User: The target is competence protein ComFB from a Clostridiaceae bacterium.

Target sequence: MANENMLPDQDVTYLNVMQALVEDKAGKYIQMAGVCPCPRCRIDVVALTLSKMPSKYVVVQKADAVPMLSVYENRYGTALVSSLLAACEQVKAHPRHASGGDEKPRGVAFVR

Starting minibinder: SREERRRVLEFLKKNFPDYVRGVSLEDFAFMIPDDRHVVIFHKGRPILLLDLRERKLGRVGIYKPPAEDELPRELRDYIRSLQ

The two are predicted to dock like this:
Amino acid sequence: MANENMLPDQDVTYLNVMQALVEDKAGKYIQMAGVCPCPRCRIDVVALTLSKMPSKYVVVQKADAVPMLSVYENRYGTALVSSLLAACEQVKAHPRHASGGDEKPRGVAFVR
Amino acid sequence: SREERRRVLEFLKKNFPDYVRGVSLEDFAFMIPDDRHVVIFHKGRPILLLDLRERKLGRVGIYKPPAEDELPRELRDYIRSLQ
């Protein structure tokens, strides 16, 4: 007799919450710090930031849109902001975009 | 506004004078990216980060991620439950 009391595992996966959080926040800080908004500069900012932040893997159901990022944002918030700003300054000083990214990103303004 | 910038700079000069020594109002700016942080700019560069919840000011780039056991117990337990 086939035994069906073993339910299938839930449809779950894992993800790196730190990566999700940095990717979610990078655009705001790129704009704030005056970094070129091109995809290469964004990738460089994200990679530099993730290199300074710890990894945190969690298991989520695949149907969930996003894990509870606010909890991790609160925990790492100031370190995350500091790392993003530092990465932005490094990329702004040494951009690696091919050509049309320009040294001075257009459209960024500081609040006065 | 200019008045808001003046008030923030005066606060920093009174309470954290070494961080803003020689900083003029003309070169000073700040931005508030969220309800917890203030980013201080000097001549267009972010130099300081104020954490309003922890009441701490420091140079950009020196903040370290907290160890897991440094969070309030409720947050630690919740985070662990996500595993």

Model: All structures and binding effects here are computed, not measured.

User: Binder Pro46 rests against target Leu85 and Glu89. What happens to binding when the design carries Pro46His?

Model: Binding is predicted to deteriorate sharply, and no reliable pose emerges. The larger, polar histidine probably fits poorly where proline's compact ring meets the target helix. The starting design remains the template, the best so far, on which substitutions are made.

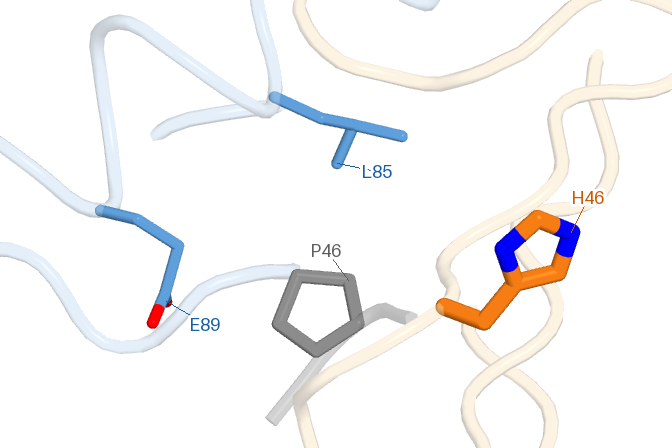
Pro46His beside target Leu85 and Glu89, with the old side chain gray, the new one orange and target residues blue. Dashes in these pictures mark polar contacts in a single prediction; some don't hold up in repeat predictions, and the text doesn't count them.

User: Binder Val23 has no steady contact, and Lys64 only grazes target Ala79. Does Val23Ile+Lys64Glu improve recognition?

Model: Yes, predicted recognition improves, and this becomes the template. Neither loop residue gains a contact, but binder Leu75, Tyr78 and Leu82 now reach target Val71, Asp64 and Val60, respectively. The benefit seems indirect and cannot be assigned to either substitution.

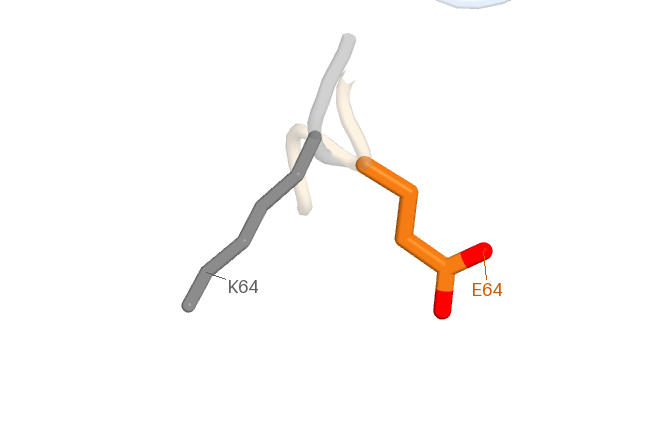
Lys64Glu in a binder loop.

User: Binder Arg21 has no lasting partner, while Met31 touches target Met32. Does Arg21Glu+Met31Ile bring stronger binding than the template's?

Model: No, modelled binding weakens. Ile31 still meets target Met32, but the pose shifts: binder Val39 and Phe41 leave that methionine, and Arg45 loses its salt bridge to target Glu89. Those losses may explain the decline.

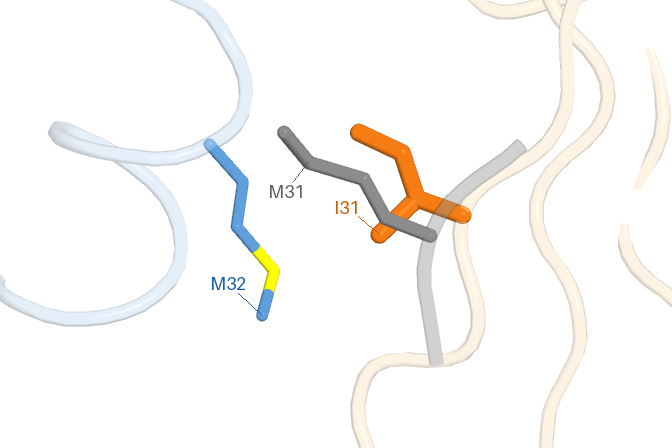
Met31Ile beside target Met32.

User: What happens with Met31Ile alone, at that same contact with target Met32?

Model: Predicted binding deteriorates, so this substitution is harmful by itself. Ile31 touches target Met32 and Val111, and the binder picks up target Arg112, but the same three contacts disappear. Branched isoleucine may disturb a hydrophobic cluster that flexible methionine accommodates.

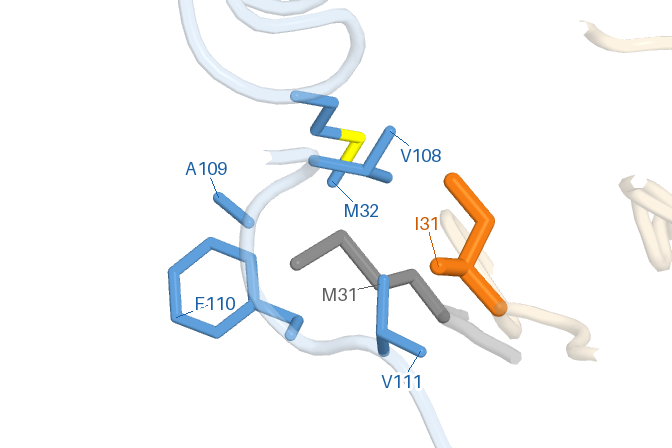
Met31Ile with target Met32, Phe110 and Val111.

User: Binder Leu49 nestles among target Thr78, Val81 and Ser82, and Pro66 lies against target Tyr76. Does Leu49Gln+Pro66Val improve recognition?

Model: No, computed recognition worsens greatly, leaving no dependable pose. Burying a polar amide against the target helix is a plausible cause, though losing the loop's rigid proline could contribute.

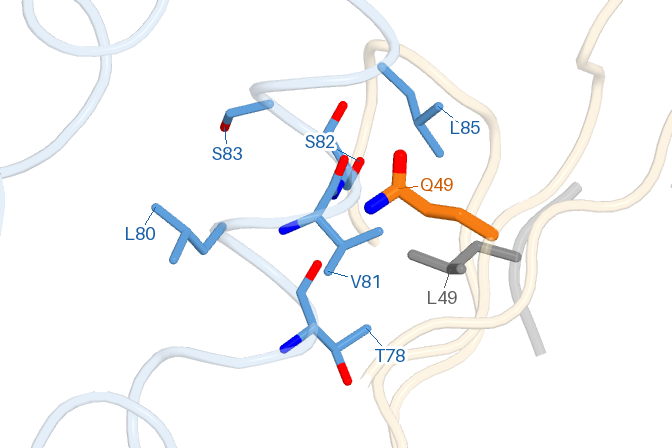
Leu49Gln facing target Thr78, Val81, Ser82 and Leu85.

User: Binder Asp51 hydrogen-bonds to target Thr78, and Leu71 touches target Tyr72. Does Asp51Asn+Leu71Thr strengthen binding?

Model: No, binding is expected to be far weaker. Asn51 keeps the hydrogen bond and Thr71 forms one with target Lys56, but binder Arg36 trades its bonds to target Thr78 and the Asn74 backbone for one to the Asn74 side chain. Aspartate's charge may hold that arginine in place, although the paired substitutions leave the cause uncertain.

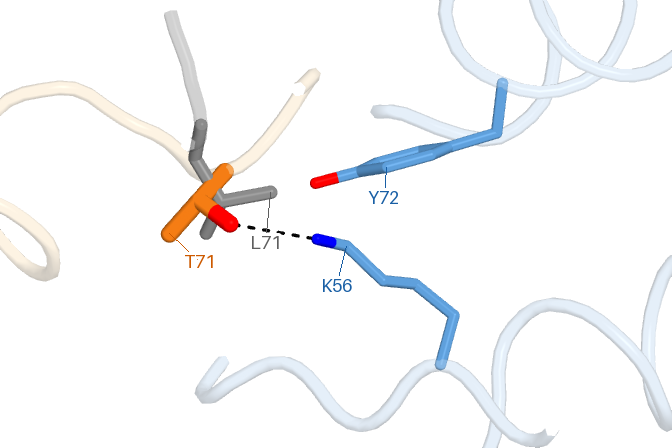
Leu71Thr with target Lys56 and Tyr72.

User: Binder Arg53 and Glu64 just brush target Asn74 and Ala79, respectively. What happens with Arg53Ile+Glu64Leu?

Model: Modelled binding deteriorates. Neither new side chain finds a steady partner, and the shifted binder loses contacts with target Tyr76, Val71 and Asp64. These loop positions may suit polar residues because they offer little to bury against.

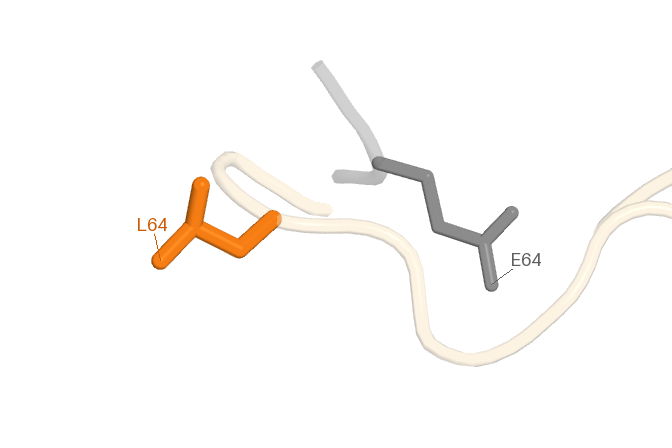
Glu64Leu in a binder loop.

User: Does Leu49Glu, replacing the leucine against target Thr78, Val81 and Ser82, confer better recognition?

Model: No, predicted recognition is far worse, and the binder cannot be placed with confidence. A carboxylate here would probably shed its water without finding a compensating charge.

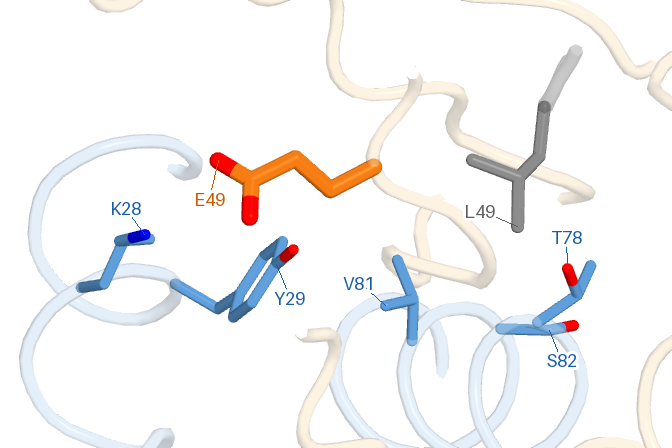
Leu49Glu near target Tyr29, Thr78, Val81 and Ser82.

User: Gly58, in a binder strand, makes no consistent contact. Does Gly58Tyr bring stronger binding?

Model: No, computed binding weakens. Tyr58 reaches target Thr78, but the binder moves and gives up contacts with target Tyr76, Asp64 and Val60. The bulky ring may act as a wedge.

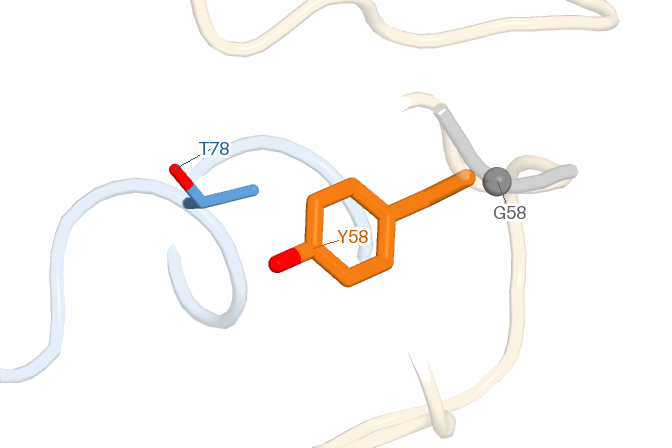
Gly58Tyr beside target Thr78.

User: Binder Arg45 forms a salt bridge with target Glu89, and Leu71 meets target Tyr72. What happens with Arg45Tyr+Leu71Phe?

Model: Binding is predicted to deteriorate. Tyr45 touches Glu89 without pairing charges, Phe71 has no stable contact, and the pose shifts. Either lost interaction could be responsible.

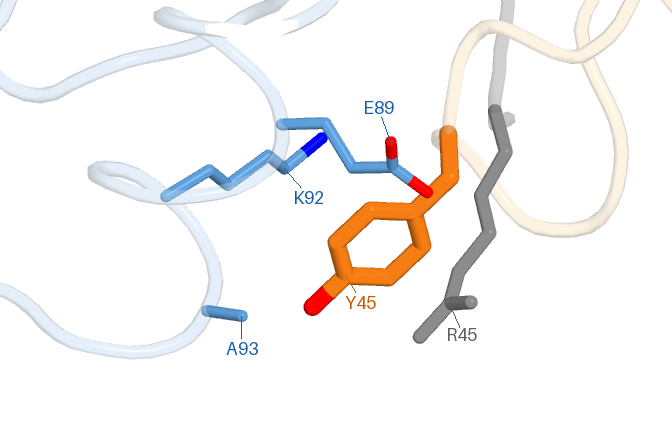
Arg45Tyr near target Glu89, Lys92 and Ala93.

User: Binder Arg36 hydrogen-bonds to target Thr78 and the Asn74 backbone, while Leu49 covers target Thr78, Val81 and Ser82. Does Arg36Gly+Leu49Met improve recognition?

Model: No, modelled recognition worsens greatly. In a shifted pose, Gly36 has no steady contact and Met49 retains only Val81. Both substitutions may loosen the grip around Thr78.

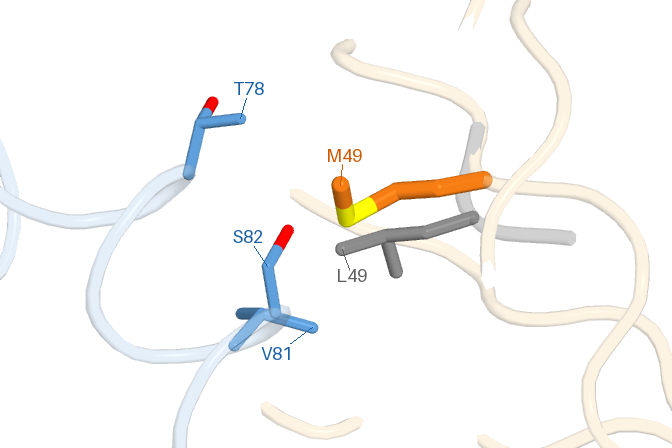
Leu49Met with target Thr78, Val81 and Ser82.

User: Does Arg36Gly alone, replacing that partner of target Asn74 and Thr78, strengthen binding?

Model: No, predicted binding is far weaker even with Leu49 intact. Binder His37 gains contacts with target Gly77 and Val81, but binder Asp34 approaches the like-charged target Glu73. Arginine probably supplies both anchoring hydrogen bonds and a useful positive charge.

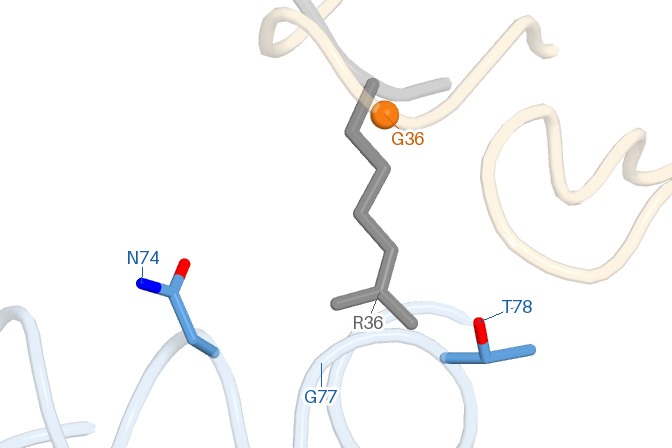
Arg36Gly near target Asn74, Gly77 and Thr78.

User: Binder Arg45 pairs with target Glu89, and Pro66 leans on target Tyr76. What happens with Arg45Lys+Pro66Phe?

Model: Computed binding deteriorates. Lys45 touches Glu89 but forms no salt bridge despite its charge, and Phe66 moves to target Thr78 and Ser82 as the pose shifts. Lysine's shorter reach or a reshaped loop could explain this.

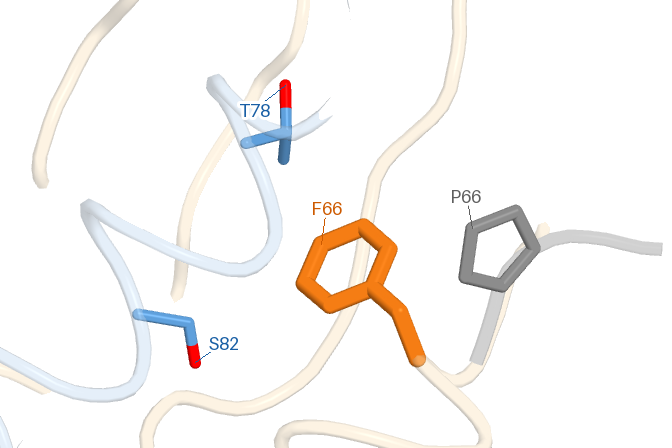
Pro66Phe with target Thr78 and Ser82.

User: Binder Leu71 sits against target Tyr72. Does Leu71Val improve recognition?

Model: No, recognition is expected to worsen. Val71 loses the contact and the binder shifts. Threonine and phenylalanine also missed Tyr72, suggesting that leucine's length and shape matter beyond its hydrophobicity.

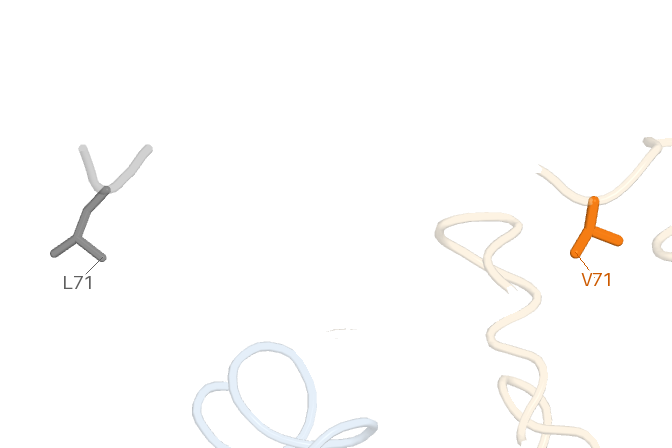
Leu71Val in a binder loop.

User: Binder Asp51 lies against target Thr78 and hydrogen-bonds to it. Does Asp51Ala bring stronger binding?

Model: No, predicted binding weakens drastically. Ala51 scarcely reaches Thr78, and the binder docks differently. A methyl group offers neither the hydrogen bond nor the charge that may organize this polar patch.

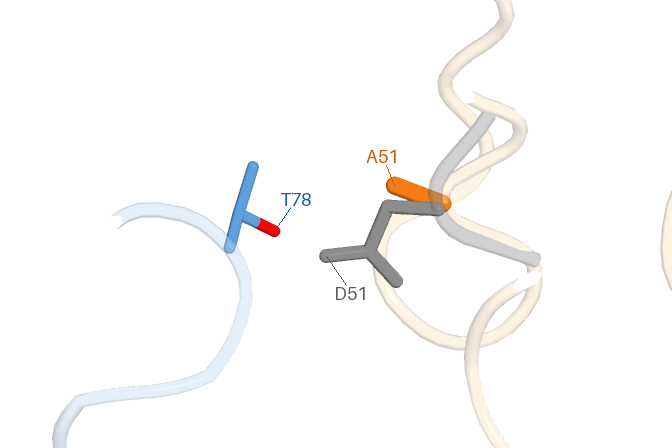
Asp51Ala beside target Thr78.

User: Ile62, in a binder loop, only skims target Ser82. What happens with Ile62Asp?

Model: Modelled binding improves, making this the template. Asp62 still only skims Ser82, but binder Pro65 now meets target Met53 and Ala79, and binder Ala67 makes a backbone hydrogen bond to target Arg75. Contacts with target Asp64 and Val60 are lost. Aspartate may suit an exposed position and let the loop settle closer.

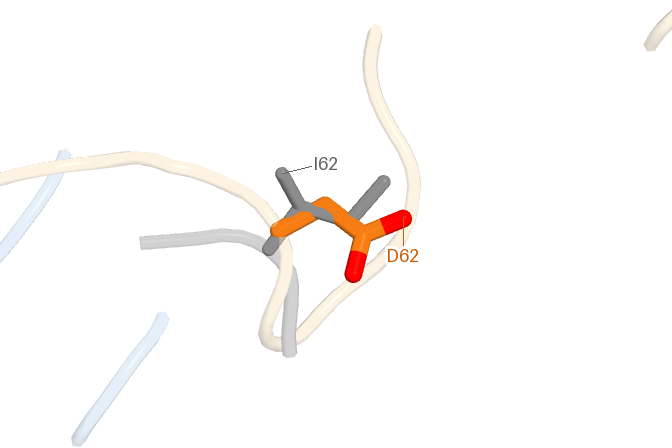
Ile62Asp in a binder loop.

User: Which design is best overall?

Model: The one carrying Val23Ile+Lys64Glu+Ile62Asp, predicted to bind far better than the start, with a confidently modelled interface.

Final sequence: SREERRRVLEFLKKNFPDYVRGISLEDFAFMIPDDRHVVIFHKGRPILLLDLRERKLGRVGDYEPPAEDELPRELRDYIRSLQ

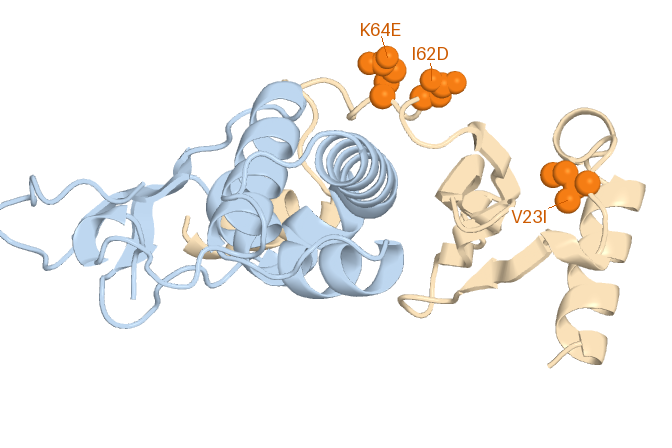
The final complex, with the target pale blue, the binder pale orange and the substituted side chains as orange spheres.

User: What does this target want from a binder?

Model: The predictions favor hydrogen bonds to target Thr78 from binder Arg36, His37 and Asp51, next to nonpolar packing along the same helix by Leu49, Val60 and compact Pro46. Target Met32 takes a hydrophobic cluster of binder Met31, Pro33, Val39 and Phe41, with methionine preferred over isoleucine at 31.

They also favor acidic residues at binder positions 62 and 64, in a loop whose Pro65, Pro66 and Ala67 engage the region around target Arg75 and Tyr76, though only Asp62 is tested alone. Binder Arg45 and Leu71 seem worth keeping, although neither is a steady contact in the final model.

They argue against a negative charge at binder position 49, bulky rings at 46 or 58, and trimming away the side chains at 36 or 51.